Designing a Minibinder Against CheY

How can a small protein grip a surface where greasy and charged side chains lie close together? Burying the first kind is favorable, while burying the second is costly unless a partner replaces the lost water. That is the problem posed by this site on the chemotaxis protein CheY from Alienimonas.

Target sequence: MGVLLGDPVLRAVTVRRLELLGYTVTPLPDDPAAAPVVAADAAVDGVLIDLDLPDGAGLRIVERLASEDATAGLPVLGLAADTPQGLVEEAYAAGVADFLIHPYDPLVLESKVARLLKSAIGP

Starting 66-residue minibinder: SYDNLADIVAEIIKRVRKAKNPKNKEWIVEDFIEMLKEKREKGEITEKEEKLLKELIKIREEYFNQ

Modelled complex:
């Protein structure tokens, strides 16, 4: 799992939860040029992207992952404090598959990540 | 960006104390309590981290009804 979270408290807890579930977590840079390279080099099977990063940086990284051949097939779970209709529409257009609203229930994180990765790998 | 557990725990304590409705931080407080308890069980907990663990447990009791 590739992870990009802006808030260090939320990042530490989320990374810990994913590791306890047995996922290997790869931190992604918030640089659109570097993020696809890091995700491809680590051979991540899905990504969790903070959509509350300043200046829409999260959506730009989603768009960049979708445009690069090495990462275009990666399923993306968006993390946000709120999902106003405009954000939801932009995120789906950029390639986000589903959303996780923080503060989140740890069981919802588990369920959504498992579903995300199952849909990417197929039967 | 926080490089160690003590700095991250100090930040969550501050956020909980400032919040009008700290209830939405309950699961975060529980996770940090468990992280620090694991470190204590391994004998790796620092004195600063032990003080922060005690403070987190007190916050849980004050705000969340264990």
């Amino acid at each position: 799992m590739g992870v990009l979270l802006g808030d260090p408290v939320l990042r530490a807890v989320t990374v810990r939860r994913l590791e306890l579930l047995g996922y290997t977590v790869t931190p992604l840079p918030d640089d659109p040029a570097a993020a696809p390279v890091v995700a491809a080099d680590a051979a991540v099977d899905g990504v969790l992207i903070d959509l509350d990063l300043p200046d829409g940086a999260g959506l730009r990284i989603v768009e960049r992952l979708a445009s690069e051949d090495a990462t275009a097939g990666l399923p993306v779970l968006g993390l946000a404090a709120d999902t106003p209709q405009g954000l939801v529409e932009e995120a789906y257009a950029a390639g986000v598959a589903d959303f996780l609203i923080h503060p989140y229930d740890p069981l919802v994180l588990e369920s959504k990540v498992a579903r995300l990765l199952k849909s990417a790998i197929g039967p | 960006s926080y490089d160690n557990l003590a700095d991250i725990v100090a930040e969550i304590i501050k956020r909980v104390r400032k919040a009008k409705n700290p209830k939405n931080k309950e699961w975060i407080v529980e996770d940090f309590i468990e992280m620090l308890k694991e470190k204590r069980e391994k004998g790796e907990i620092t004195e600063k981290e032990e003080k922060l663990l005690k403070e987190l447990i007190k916050i849980r009791e004050e705000y969340f009804n264990q």

All structures here are modelled, so every effect on binding is a prediction, not a measurement. Each round applies swaps to the working design, the best so far. Residues belong to the binder unless labelled as the target's.

Round 1. The start has no reliable docking pose, so loop residue Y2 and I8 in helix 1 have no assignable contacts. Is Y2F+I8L good or bad for predicted binding? Result: Bad. These conservative swaps leave the pose unresolved and are dropped.

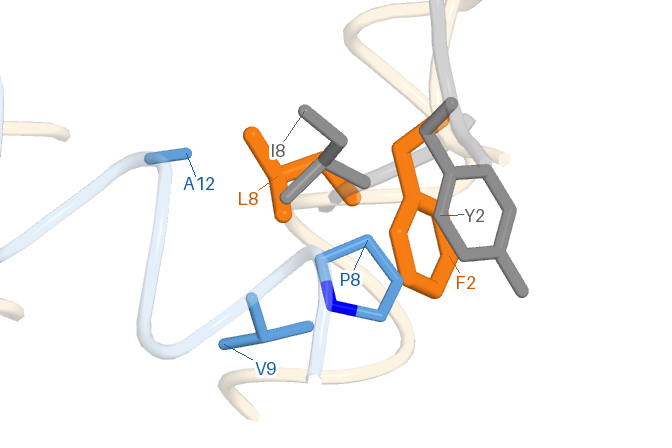
Y2F+I8L near target P8, V9 and A12, with old side chains gray, new ones orange and target residues blue. Throughout, dashed lines are the polar contacts of just the one model drawn; some don't hold up in repeat predictions, and the text doesn't count them.

Round 2. N24 and D31 lie in helix 2, also without known partners. Does N24G+D31W weaken predicted binding? Result: Yes, it does. No dependable pose emerges. Glycine may loosen the helix, but there are no contacts to confirm a cause.

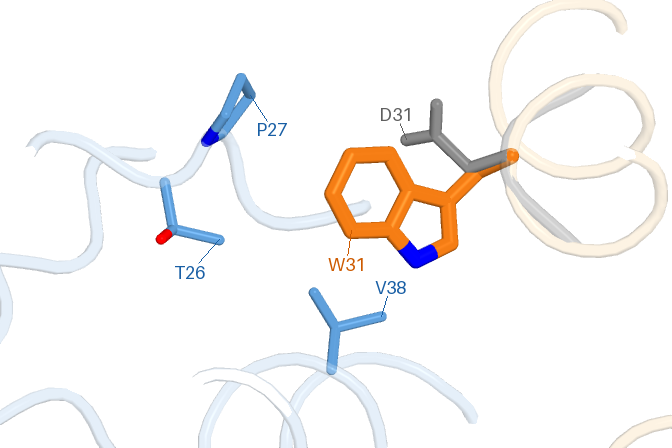
D31W near target T26, P27 and V38, with the old binder laid onto the new pose.

Round 3. R15L+W27K+F32Y removes a charge from helix 1 and changes aromatics in helix 2, none with established contacts. How would you characterise the predicted outcome? Result: Impaired binding. Placement stays uncertain, leaving the loss unexplained.

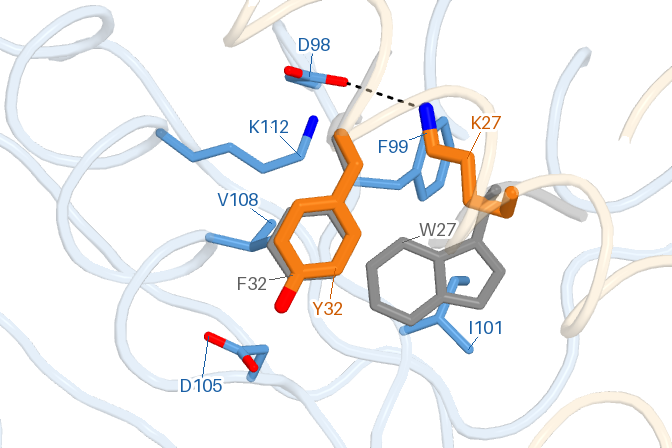
W27K+F32Y near target D98, F99, I101, D105, V108 and K112, with the old binder laid onto the new pose.

Round 4. E11D+F32Y+M35K shortens an acid in helix 1 and makes helix 2 more polar, again without prior contacts as a guide. Is predicted binding up, down or flat? Result: Down. The variant finds no convincing pose either.

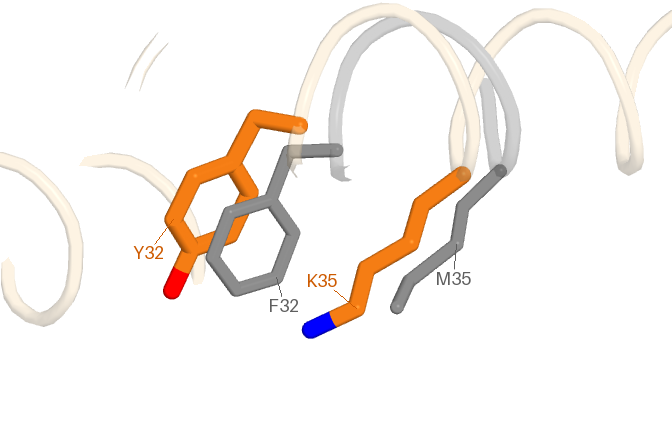
F32Y+M35K, with the old binder laid onto the new pose and no target residue close enough to draw.

Round 5. E11D+W27Y+M35Q gives the still unplaced binder a shorter acid, a smaller aromatic and an amide. Does it leave predicted binding unchanged? Result: No, it goes down. No trustworthy contacts show why, and the start remains the working design.

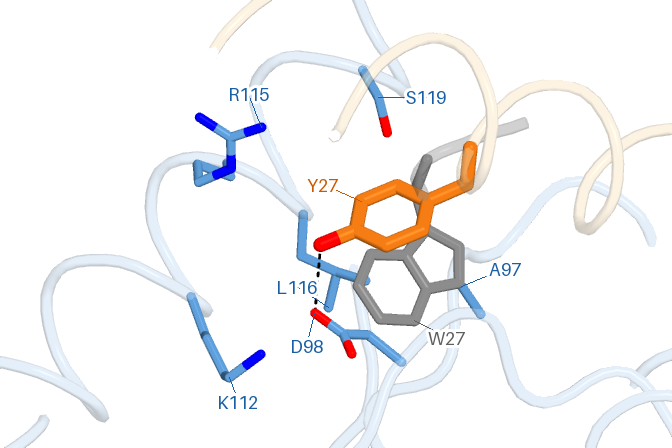
W27Y near target A97, D98, K112, R115, L116 and S119, with the old binder laid onto the new pose.

Round 6. D7 and I12, in the binder's helix 1, have no defined partners. Is D7E+I12Y predicted to improve on the working design? Result: Yes, greatly, and both swaps carry forward. A credible pose appears, with Y12 against target V9 and E7 making no lasting target contact. The ring may help cover that hydrophobic valine, and glutamate favors helices more than aspartate does, but neither effect is isolated.

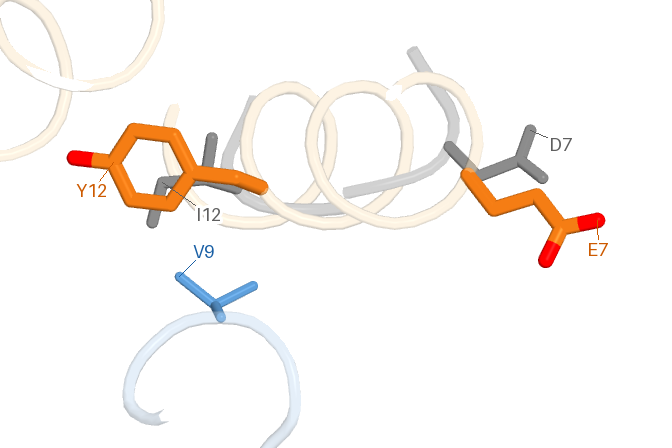
D7E+I12Y, shown with target V9.

Round 7. In helix 1, E7 has no steady partner and Y12 rests on target V9. Is E7P+Y12T good or bad for predicted binding? Result: Very bad. The pose becomes unreliable. Proline lacks the backbone hydrogen that a helix needs and plausibly distorts this one, though its effect cannot be separated from the threonine's.

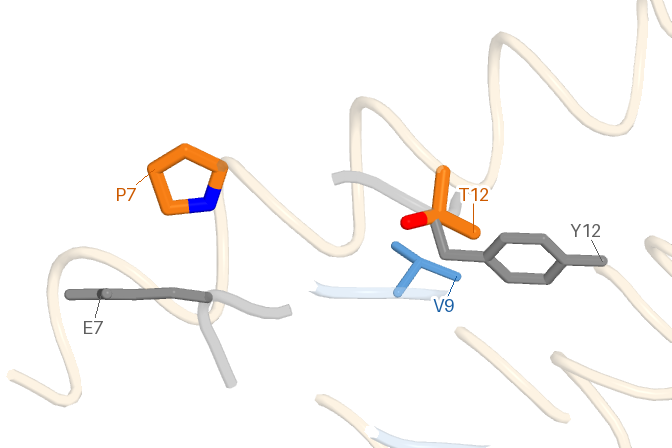
E7P+Y12T with target V9, the variant overlaid on the earlier pose.

Round 8. I8 in helix 1 touches target P8, V9 and A12, while N24 in helix 2 touches target P103. Does I8V+N24E weaken predicted binding? Result: No, it strengthens it, and this becomes the working design. V8 touches only target V9, and E24 has no persistent partner, so the contacts do not explain the gain. Valine might simply fit more easily against the target helix.

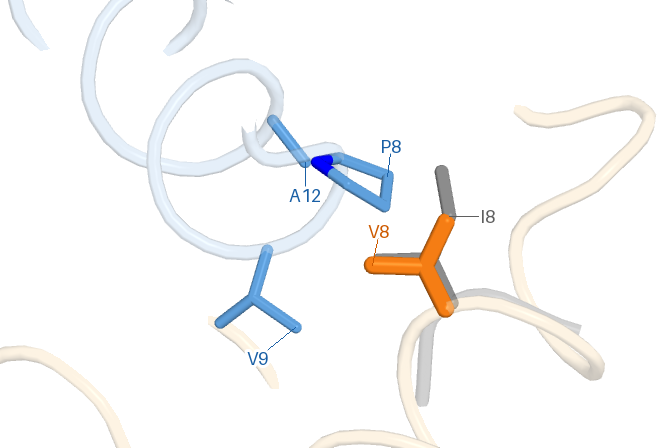
I8V beside target P8, V9 and A12.

Round 9. In the opening loop, Y2 hydrogen-bonds to target R16, and D3 has no regular contact. How would you characterise the predicted outcome of Y2M+D3Y? Result: Severely impaired binding. The binder can no longer be placed with confidence. Losing a hydrogen-bonding group and a negative charge together may matter at this arginine-rich site, but neither swap can be blamed alone.

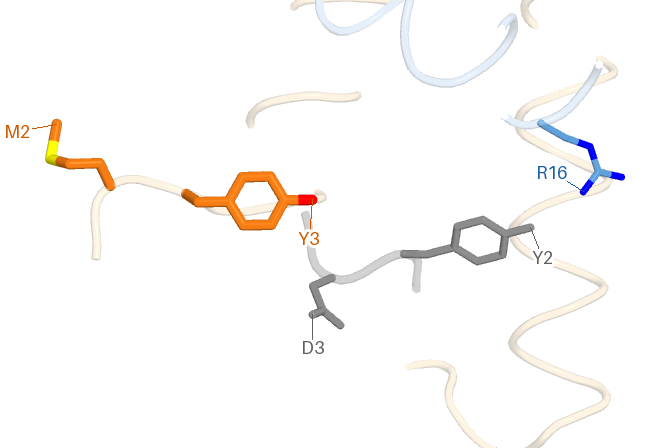
Y2M+D3Y with target R16, the variant overlaid on the earlier pose.

Round 10. Y2 bonds to target R16, and F32 in helix 2 lies against target V9, A12 and V13. Does Y2K+F32W send predicted binding up, down or leave it flat? Result: Far down, with no secure pose. Lysine may be repelled by the arginine, and tryptophan may be too bulky for this patch.

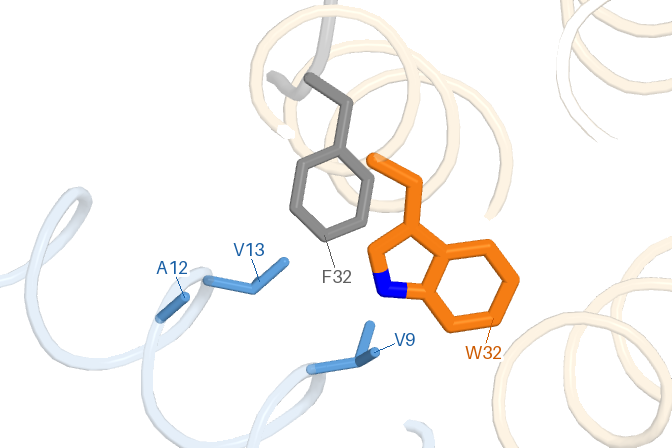
F32W beside target V9, A12 and V13.

Round 11. Y2 has its bond to target R16, while loop residue N4 and K37 in helix 2 lack steady partners. Does Y2M+N4D+K37E leave predicted binding unchanged? Result: Yes, roughly, so the working design stays. M2 leans on target R11, D3 forms a salt bridge with that arginine, and E34 pairs with target R16, but W27 loses touch with target R17. The gains and losses may cancel.

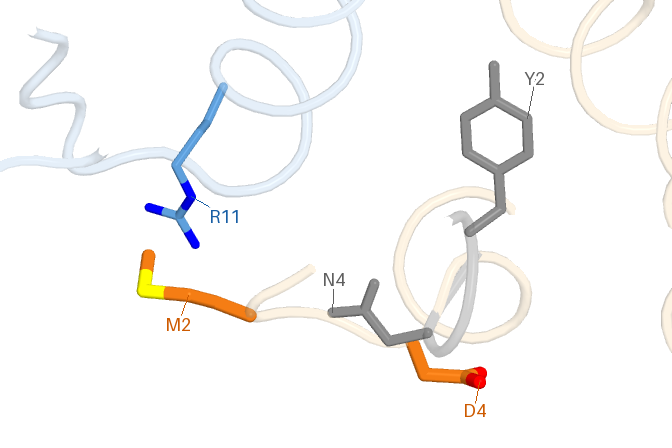
Y2M+N4D with target R11, the old binder laid onto the new pose.

Round 12. R15 in helix 1 forms a salt bridge with target D7 and touches target V9, while F32 covers target V9, A12 and V13. Is R15A+F32Y a predicted improvement? Result: No, a large step backward, leaving the pose in doubt. Alanine cannot keep the bridge, and tyrosine may push a hydroxyl into nonpolar surroundings.

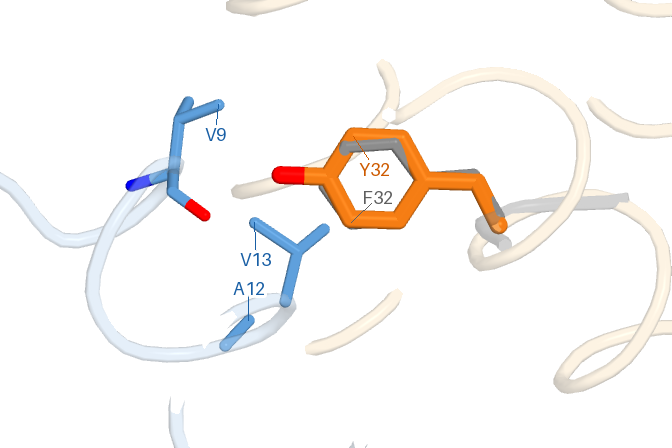
F32Y with target V9, A12 and V13, the variant overlaid on the earlier pose.

Round 13. R15 pairs with target D7, and E38 in helix 2 forms a salt bridge with target R16. Is R15E+E38F good or bad for predicted binding? Result: Very bad. No reliable pose survives, probably because an acid would now face an acid while target R16 loses its countercharge.

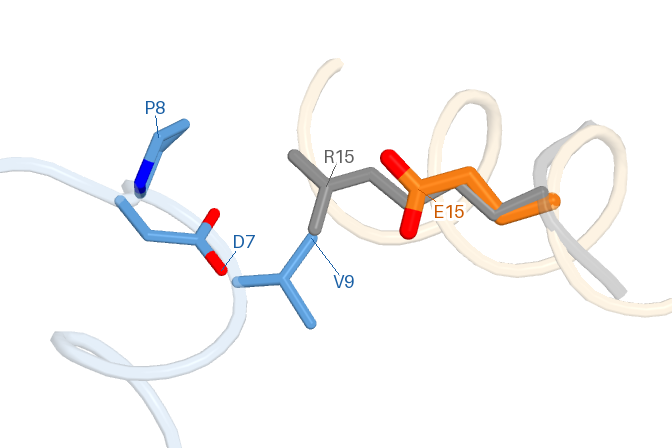
R15E with target D7, P8 and V9, the variant overlaid on the earlier pose.

Round 14. Y12 sits against target V9, and E38 pairs with target R16. Does Y12F+E38A weaken predicted binding? Result: Yes, sharply, and docking becomes uncertain. Phenylalanine keeps the ring, so the missing salt bridge seems the likelier cause.

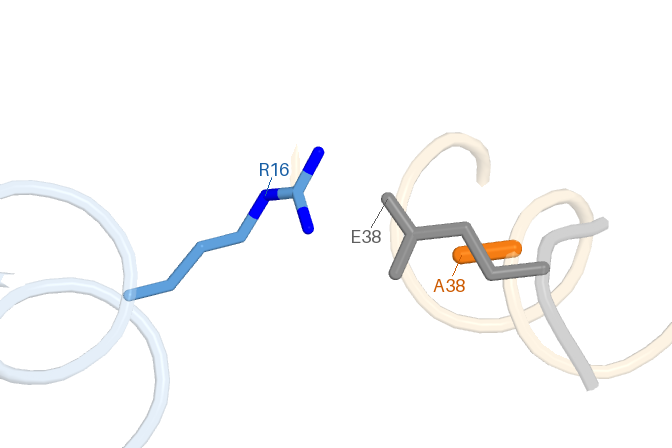
E38A with target R16, the variant overlaid on the earlier pose.

Round 15. E11 touches target V9, and E38 pairs with target R16. W27 nestles among target V13, R17, Y104 and P106, hydrogen-bonding to the backbone of target Y104. How would you characterise the predicted outcome of E11M+W27F+E38Q? Result: Greatly impaired binding, without a dependable pose. Phenylalanine lacks tryptophan's hydrogen-bond donor, and the other swaps remove negative charge. Any of these losses could contribute.

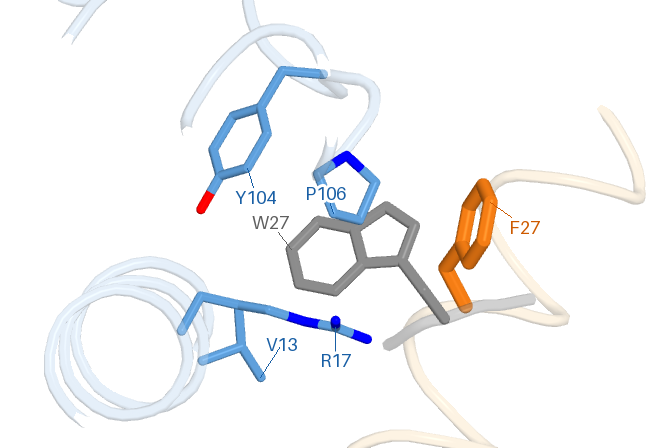
W27F with target V13, R17, Y104 and P106, the variant overlaid on the earlier pose.

Round 16. Y12 and R15 both touch target V9, and R15 also bridges to target D7. With Y12N+R15Q, is predicted binding up, down or flat? Result: Far down, with the pose unresolved. Neutral amides cannot form a salt bridge and probably cover the valine poorly.

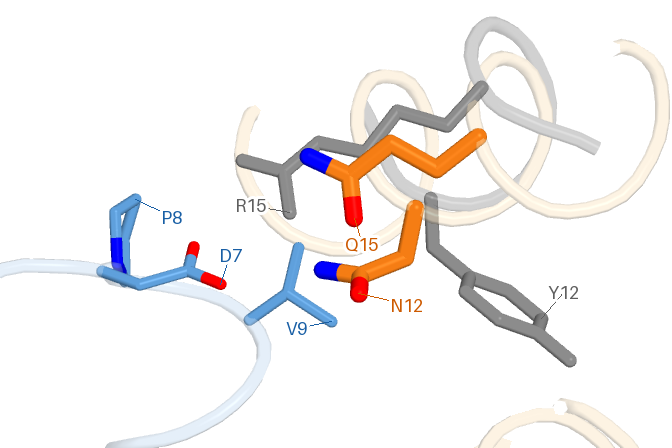
Y12N+R15Q with target D7, P8 and V9, the variant overlaid on the earlier pose.

Round 17. D3 has no steady partner, Y12 touches target V9, and F32 covers target V9, A12 and V13. Does D3Y+Y12T+F32L leave predicted binding unchanged? Result: No, it goes up, and the swaps are kept. Y3 rests on target A12, T12 only grazes target V9, and L32 meets target V13. Y2 now lies against target R11 and P27, with a backbone hydrogen bond to that arginine. Better loop packing may outweigh the smaller helix side chains. D3Y and Y12T each appear in earlier losing variants, so a failed combination need not condemn its parts.

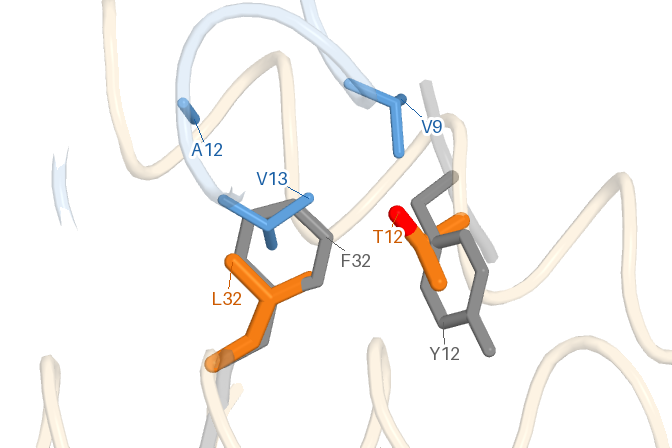
Y12T+F32L with target V9, A12 and V13.

The best design overall comes from round 17 and carries D3Y+D7E+I8V+I12T+N24E+F32L. It is predicted to bind far better than the start, through a confidently modelled interface.

Final sequence: SYYNLAEVVAETIKRVRKAKNPKEKEWIVEDLIEMLKEKREKGEITEKEEKLLKELIKIREEYFNQ

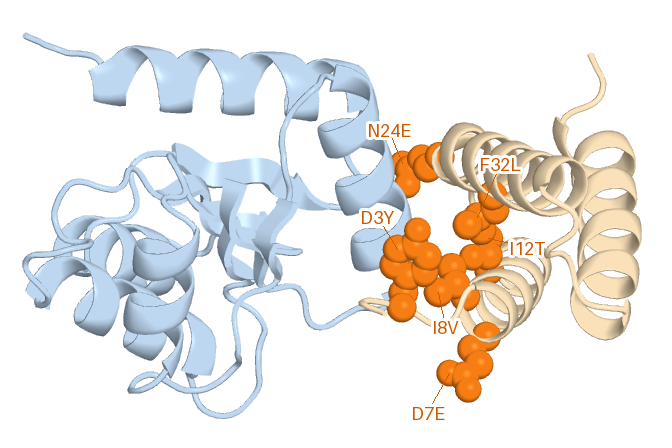
The final complex, with the target pale blue, the binder pale orange and side chains that differ from the start as orange spheres.

What does this target want? The predictions favor nonpolar cover for target P8, V9, A12 and V13. Binder Y3, V8, I28 and L32 supply it, helped by E11 and R15 lying against target V9. Modest aliphatic side chains suit positions 8 and 32, and position 12 need not stay aromatic. Rings flank this center: Y2 touches target V3, R11, V15 and P27 and bonds to the backbone of target V3, while W27 touches target V13, Y104 and P106 and bonds to the backbone of target Y104. Nearby, E24 now meets target P103.

The predictions also favor complementary charges: binder R15 against target D7, binder D31 against target R17, and binder E38 against target R16, on which binder D31 and M35 also rest. They disfavor removing the charge at 15 or 38, replacing W27, enlarging residue 32, placing lysine at 2, or putting proline into helix 1. Each warning is an inference from swaps made in combination.